The target was a bacterial DUF2249 domain-containing protein, possibly just one domain of it. The binding site was largely helical, with a loop and a little strand contributing, and the binder was a nanobody (VHH). All structures and effects on binding described here were computed, and none was tested experimentally.

Target sequence: MFIDDVVKRRKEMKELNVVSIVPKERHSLIFRTFDELGKGDSFILINDHDPKPLYYQFLHEKEGLFIWEYLEQGPELWRVKITKS

Starting nanobody: QVQLQESGGGLVQAGGSLRLSCAGSGRFSGILLMAWFRQAPGKEREFVSSILWSTSKTVYRDSVKGRFTIARDNAANAVYLQMNSLKPEDTAVYYCAAFDSYSMSTYWGQGTQVTVSS

The predicted pose of the binder on its target:
Amino acid sequence: MFIDDVVKRRKEMKELNVVSIVPKERHSLIFRTFDELGKGDSFILINDHDPKPLYYQFLHEKEGLFIWEYLEQGPELWRVKITKS
Amino acid sequence: QVQLQESGGGLVQAGGSLRLSCAGSGRFSGILLMAWFRQAPGKEREFVSSILWSTSKTVYRDSVKGRFTIARDNAANAVYLQMNSLKPEDTAVYYCAAFDSYSMSTYWGQGTQVTVSS
Repeated sequence: MFIDDVVKRRKEMKELNVVSIVPKERHSLIFRTFDELGKGDSFILINDHDPKPLYYQFLHEKEGLFIWEYLEQGPELWRVKITKS
Repeated sequence: QVQLQESGGGLVQAGGSLRLSCAGSGRFSGILLMAWFRQAPGKEREFVSSILWSTSKTVYRDSVKGRFTIARDNAANAVYLQMNSLKPEDTAVYYCAAFDSYSMSTYWGQGTQVTVSS
């Protein structure tokens, strides 16, 4: 594996797939992932249904500090780009 | 597993007030927040207000700020929406929602009609 391949992987946006994660652990993992972002950085949340409840939690806890963008809206997978702003 | 029942809707003149209530039953242990949504004829359901279950912190849609107040009943699994200075544009079916923080499931009530005449 060459250094060029490692550099390409460092530029890729982090994906957080929570479908297989036990529900009670999802909340802390998602918020820890967000808190560890630098300003302007993003991750992609992947779920098997609309994570709209999470949007409202971000609205309550991170108002003015995040951007929410749907990238895929089902029916099988939902992808949301969450940016620290 | 969570059931929600709204009440308090009705017909009111513009400038009037109504108080909506949402009574919850069932298992509330995973509920993150409760919210009010509304849907006018021919429009999509839209967010009105929410209250965080643990802290009672509130969020409002801009168009209702200063006119509507969401509050939680500390002794019950209940929320209410005090609606003041009502406008014809507030006419809608109002829905209570409860959001589960772990499963990301949403539970909805059946809705209560609010009609504001000019």

Numbering runs sequentially along each chain and follows no antibody scheme. At the start, the nanobody's Leu33, Phe37, Phe47 and Phe99 gathered around target Tyr56, while Leu33 and the CDR2 residues Ser50, Leu52, Lys57 and Val59 met target His60. CDR3 also reached the target's Pro23, Lys24, His49, Pro51 and Pro53. Each step was compared with the baseline, meaning the best design up to that point.

Step 1 paired Leu52→Ile in CDR2 with Tyr102→Thr in CDR3, and the result was computed to be unfavorable. Leu52 had rested on target His60, and Tyr102 on target Pro23 and Lys24. The variant could not be placed reliably on the target, so its new contacts were unknown. Losing a broad aromatic ring or adding branches near the backbone could have hurt, but the two replacements could not be separated.

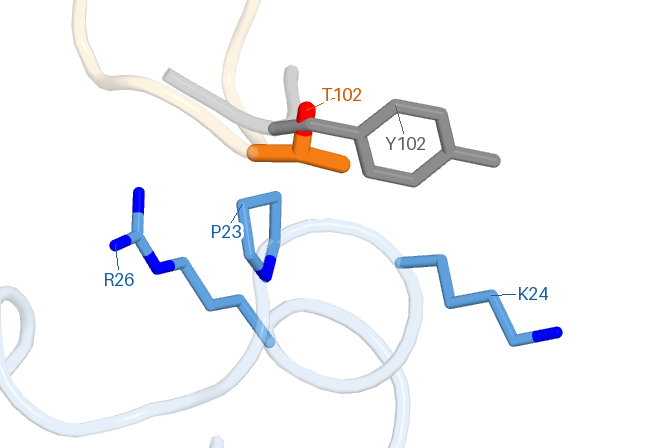
Tyr102→Thr near target Pro23, Lys24 and Arg26, with the old side chain gray, the new one orange and target residues blue. These views use one predicted model apiece and draw its polar contacts as dashes; the text goes by what most predictions agree on, which may be fewer bonds.

In step 2, Val59→Leu in CDR2 was computed to be favorable. Both side chains lay against the target's own Leu59 and His60, so leucine's extra reach may simply have filled that patch better. Elsewhere, binder Leu32 picked up target His27 and Tyr102 gained a backbone hydrogen bond with target Arg26, while Met104 left target Pro51. The leucine was carried forward.

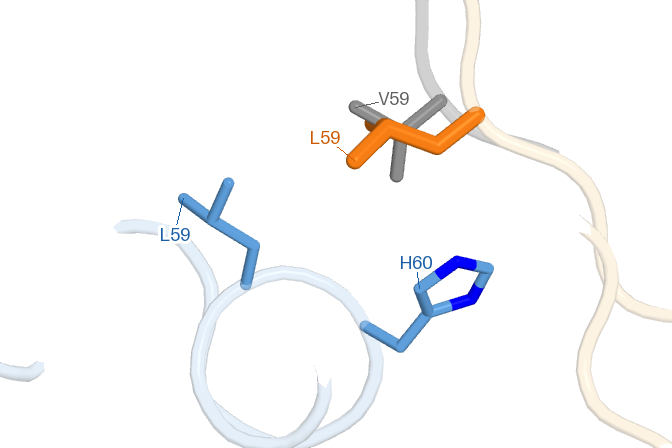
Binder Val59→Leu beside target Leu59 and His60.

Step 3 combined Leu33→Ile in CDR1 with Lys57→Gly in CDR2, also computed to be favorable. Ile33 kept the contacts with target Tyr56 and His60 and added Gln57, whereas Gly57 gave up lysine's hydrogen bond to the His60 backbone and only grazed that residue. Tyr102 gained target His27 and Met104 recovered Pro51, though the new step 2 contacts and Ser50's packing on His60 disappeared. A better fit at 33 or less strain at 57 could have been responsible, and both replacements entered the baseline.

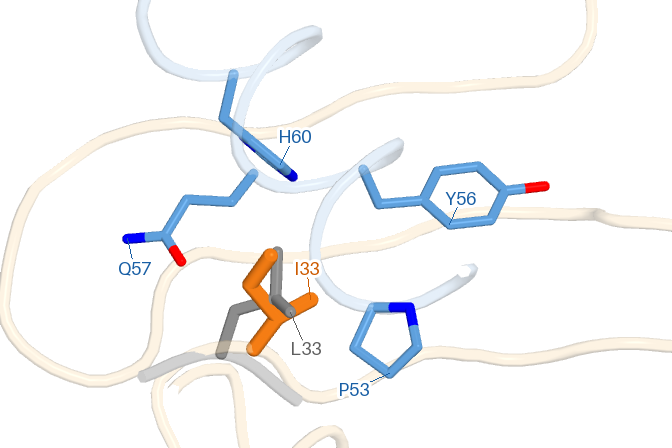
Leu33→Ile among target Pro53, Tyr56, Gln57 and His60.

Ile51→Phe in CDR2 and Tyr102→Ser, made together in step 4, were computed to be roughly neutral. Position 51 hardly reached target His60 with either side chain. Ser102 kept target Pro23, lost His27 and formed a backbone hydrogen bond with Arg26, while Met104 gained target Val18. The gains may have offset the missing ring, and the baseline stood.

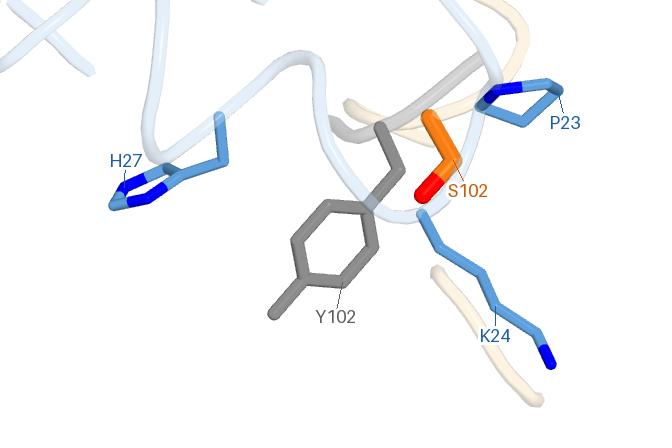
Tyr102→Ser with target Pro23, Lys24 and His27.

Step 5, Gly57→Leu, came out unfavorable in the calculation. Where glycine had only brushed target His60, Leu57 made a backbone hydrogen bond with it but added no packing. The contacts did not explain the decline, although this part of CDR2 may have benefited from glycine's flexibility.

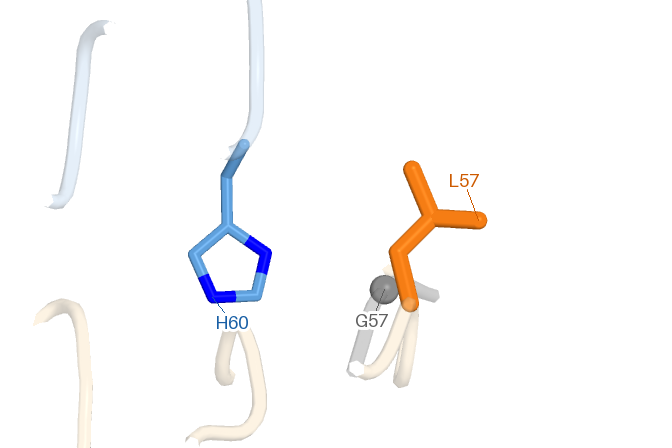
Gly57→Leu next to target His60.

With Gly57→Ile in step 6, the computed effect was strongly unfavorable. Isoleucine turned the marginal contact with target His60 into a backbone hydrogen bond, just as leucine had. Its branch next to the backbone restricts conformation more, which could account for the larger penalty.

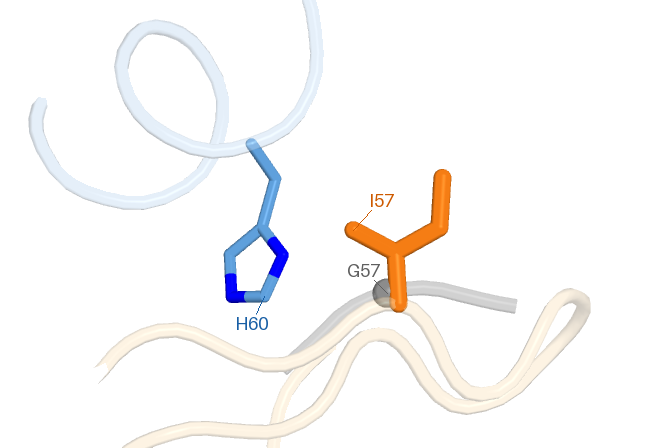
Gly57→Ile alongside target His60.

Step 7 introduced Ser103→Arg in CDR3 and made essentially no computed difference. Serine and arginine both touched target Pro23 and formed a backbone hydrogen bond with His49. The long, charged side chain found no new partner, suggesting that the main chain mattered most here. Serine was retained.

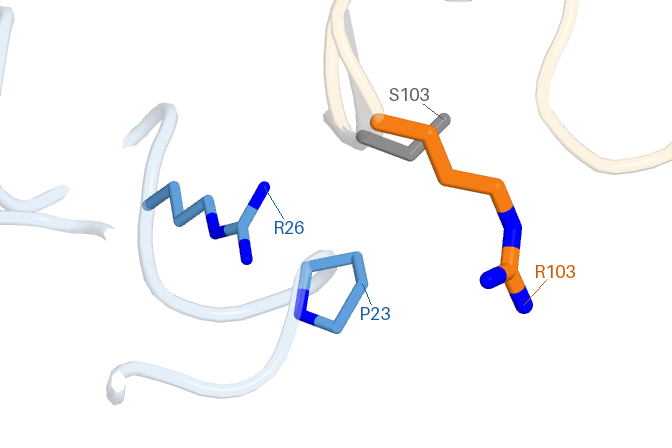
Ser103→Arg near target Pro23 and Arg26.

For step 8, Gly57→Tyr was computed to be strongly unfavorable. Tyrosine did press against target His60, which glycine had scarcely reached, but that brought no net benefit. Leucine, isoleucine and tyrosine had now all fared worse than glycine, consistent with a position that needed either space or backbone freedom.

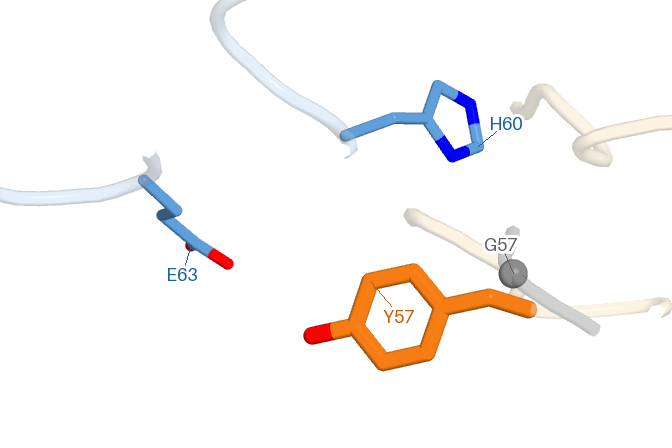
Gly57→Tyr with target His60 and Glu63.

Step 9 joined Ser50→Arg in CDR2 to Tyr102→Arg, a pair computed to be highly unfavorable. The nanobody adopted a different pose. Ser50's hydrogen bond to target His60 gave way to Arg50 bonds with the backbone of target Gly64 and Ser85, plus packing on Ser85. Arg102 held no consistent contact, where tyrosine had covered target Pro23 and His27. Arginine may have been too large for serine's place, though either replacement could have driven the move.

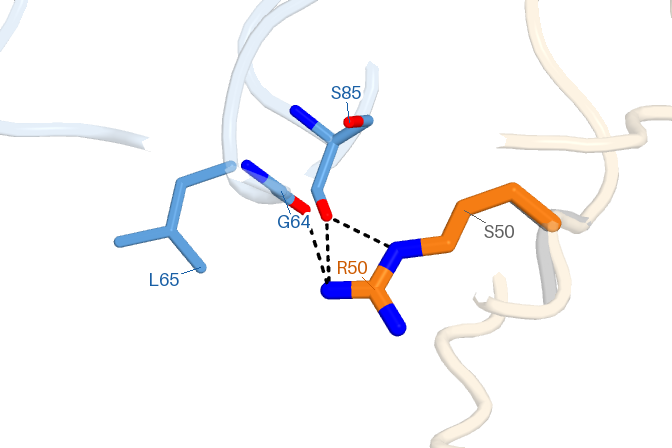
Ser50→Arg near target Gly64, Leu65 and Ser85, with the old binder overlaid on the new pose.

Two CDR3 replacements, Phe99→Met and Met104→Leu, were computed to be favorable in step 10. Met99 preserved phenylalanine's contacts with target Pro53 and Tyr56 and added Lys52, which framework Trp108 now touched too. Leu104 kept the backbone hydrogen bond with target His49 and the packing on Pro51, but no longer leaned on His49 or Leu54. Flexible methionine may have suited the nonpolar stem of the lysine, yet the credit belonged to the pair, and both were kept.

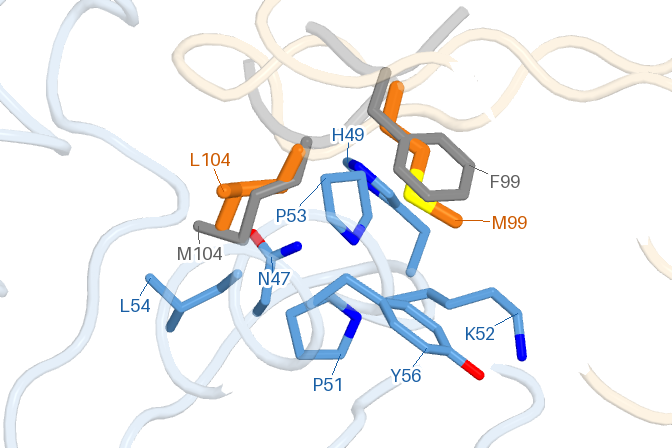
Met104→Leu and Phe99→Met amid target Asn47, His49, Pro51, Lys52, Pro53, Leu54 and Tyr56.

Step 11 tried Leu52→Ile with Leu104→Trp, and the computed outcome was about even. Ile52 added target Glu61 to His60. Trp104 spread from target Pro51 onto Val18, Arg26, Ile30, Asn47, Pro53 and Leu54, and Tyr102 gained a backbone hydrogen bond with Arg26. However, position 104 lost its bond with His49, Met99 and Trp108 left target Lys52, and Leu32 left target Gln57. The broader footprint apparently only made up for those losses, so neither replacement was adopted.

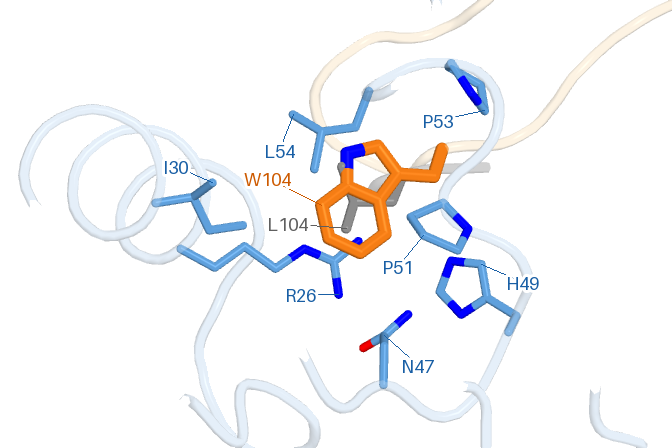
Leu104→Trp surrounded by target Arg26, Ile30, Asn47, His49, Pro51, Pro53 and Leu54.

Leu52→Tyr, in step 12, was computed to be unfavorable. Tyrosine stayed on target His60 and added both packing and a hydrogen bond with Glu61. Meanwhile, Ser103 lost a backbone hydrogen bond with target Arg26, and Trp108 lost Lys52. The larger ring may have shifted the nanobody enough to loosen distant contacts.

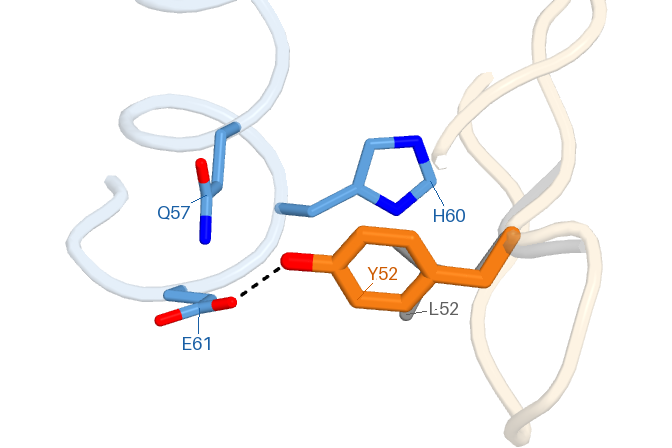
Leu52→Tyr beside target Gln57, His60 and Glu61.

In step 13, Thr58→Ile in CDR2 together with Tyr102→His left the computed result nearly unchanged. Position 58 remained on the fringe of target His60. The smaller histidine ring held target Pro23 and Lys24 but missed His27, while binder Ser105 gained a hydrogen bond to target His49. This looked like an even trade, and the baseline did not change.

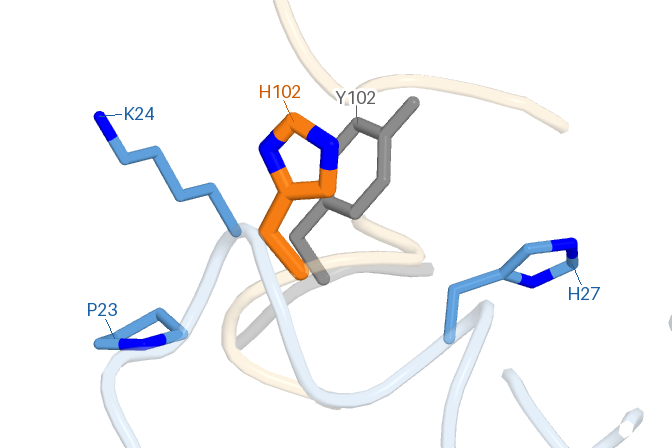
Tyr102→His against target Pro23, Lys24 and His27.

Step 14 brought Ser50→Tyr and, in CDR3, Ser101→His, which together were computed to be very unfavorable. Tyr50 exchanged serine's hydrogen bond to target His60 for packing on Tyr56 and His60. Binder Ile33 and Leu59 both came off His60, and Tyr102 came off target His27. His101, like serine, only skimmed His27 and Gln57. Crowding by Tyr50 was the likelier cause, though it was not tested alone.

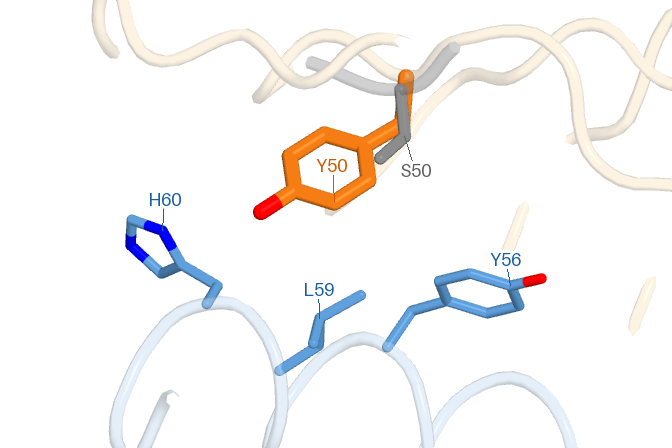
Ser50→Tyr among target Tyr56, Leu59 and His60.

The calculation for step 15 found Ser101→Arg favorable. Serine had sat at the edge of target His27, Pro53 and Gln57, whereas arginine was long enough to lie against His27. Binder Leu104 also regained target Leu54. Arginine's flat guanidinium group and aliphatic stem can both pack on a ring, a plausible source of the gain. Arg101 joined the baseline.

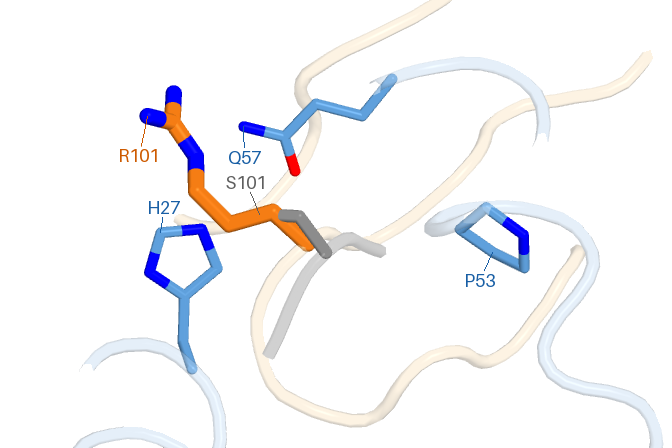
Ser101→Arg near target His27, Pro53 and Gln57.

Step 16, Leu104→Tyr, was computed to be strongly unfavorable. Tyrosine kept target Leu54 and the backbone hydrogen bond with His49, but traded Pro51 for Val18, Ile30 and Pro53. Tyr102 gained a backbone hydrogen bond with target Arg26, yet both it and Arg101 lost His27, and Met99 lost target Lys52. Size alone seemed an incomplete explanation, since tryptophan had been tolerated in step 11, albeit with Ile52 and without Arg101. Disturbed CDR3 packing or a hydroxyl in nonpolar surroundings may have been the cost.

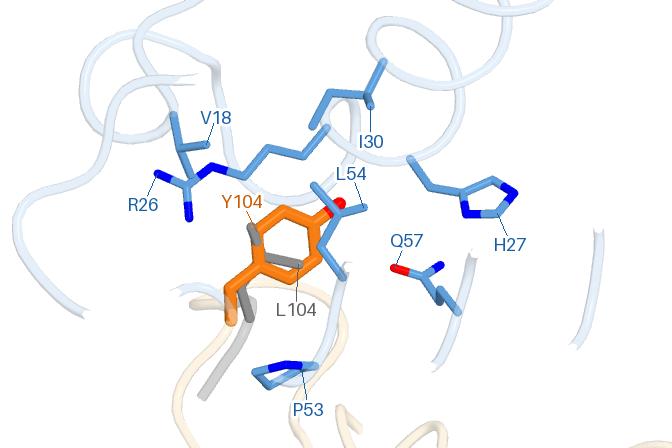
Leu104→Tyr with target Val18, Arg26, His27, Ile30, Pro53, Leu54 and Gln57.

The best design overall was the step 15 baseline, carrying Leu33→Ile, Lys57→Gly, Val59→Leu, Phe99→Met, Ser101→Arg and Met104→Leu. It was computed to be far more favorable than the starting nanobody, with a confidently modeled interface.

Final sequence: QVQLQESGGGLVQAGGSLRLSCAGSGRFSGILIMAWFRQAPGKEREFVSSILWSTSGTLYRDSVKGRFTIARDNAANAVYLQMNSLKPEDTAVYYCAAMDRYSLSTYWGQGTQVTVSS

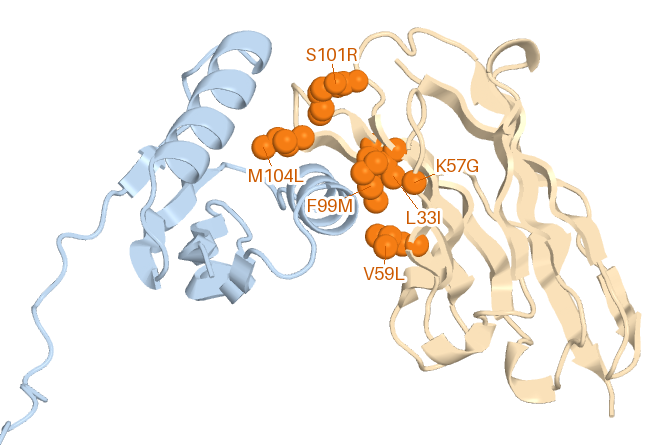
The final complex, with the target pale blue, the binder pale orange and side chains that differ from the start as orange spheres.

Taken together, the predictions favored nonpolar packing around target Tyr56 and His60. Binder Ile33, Phe37, Phe47 and Met99 covered Tyr56, while Ile33, Leu52 and Leu59 flanked His60 and the small, polar Ser50 hydrogen-bonded to it. In CDR3, they favored a flexible hydrophobic residue at 99 against target Lys52 and Pro53, arginine at 101 against target His27, and leucine at 104 on target Pro51 and Leu54, with backbone hydrogen bonds from 103 and 104 to target His49. Tyr102 spanned target Pro23, Lys24 and His27, although serine and histidine were tolerated there in paired replacements. Only Leu59 and Arg101 were shown to help on their own.

The predictions argued against bulky residues in place of binder Gly57, against tyrosine at 52 or 104 and, from paired replacements only, against large residues at 50. Extra contacts at one position repeatedly failed to pay off when others were lost, so the favored designs were those that kept CDR2 seated on target His60 while CDR3 held target His27 and the His49 loop.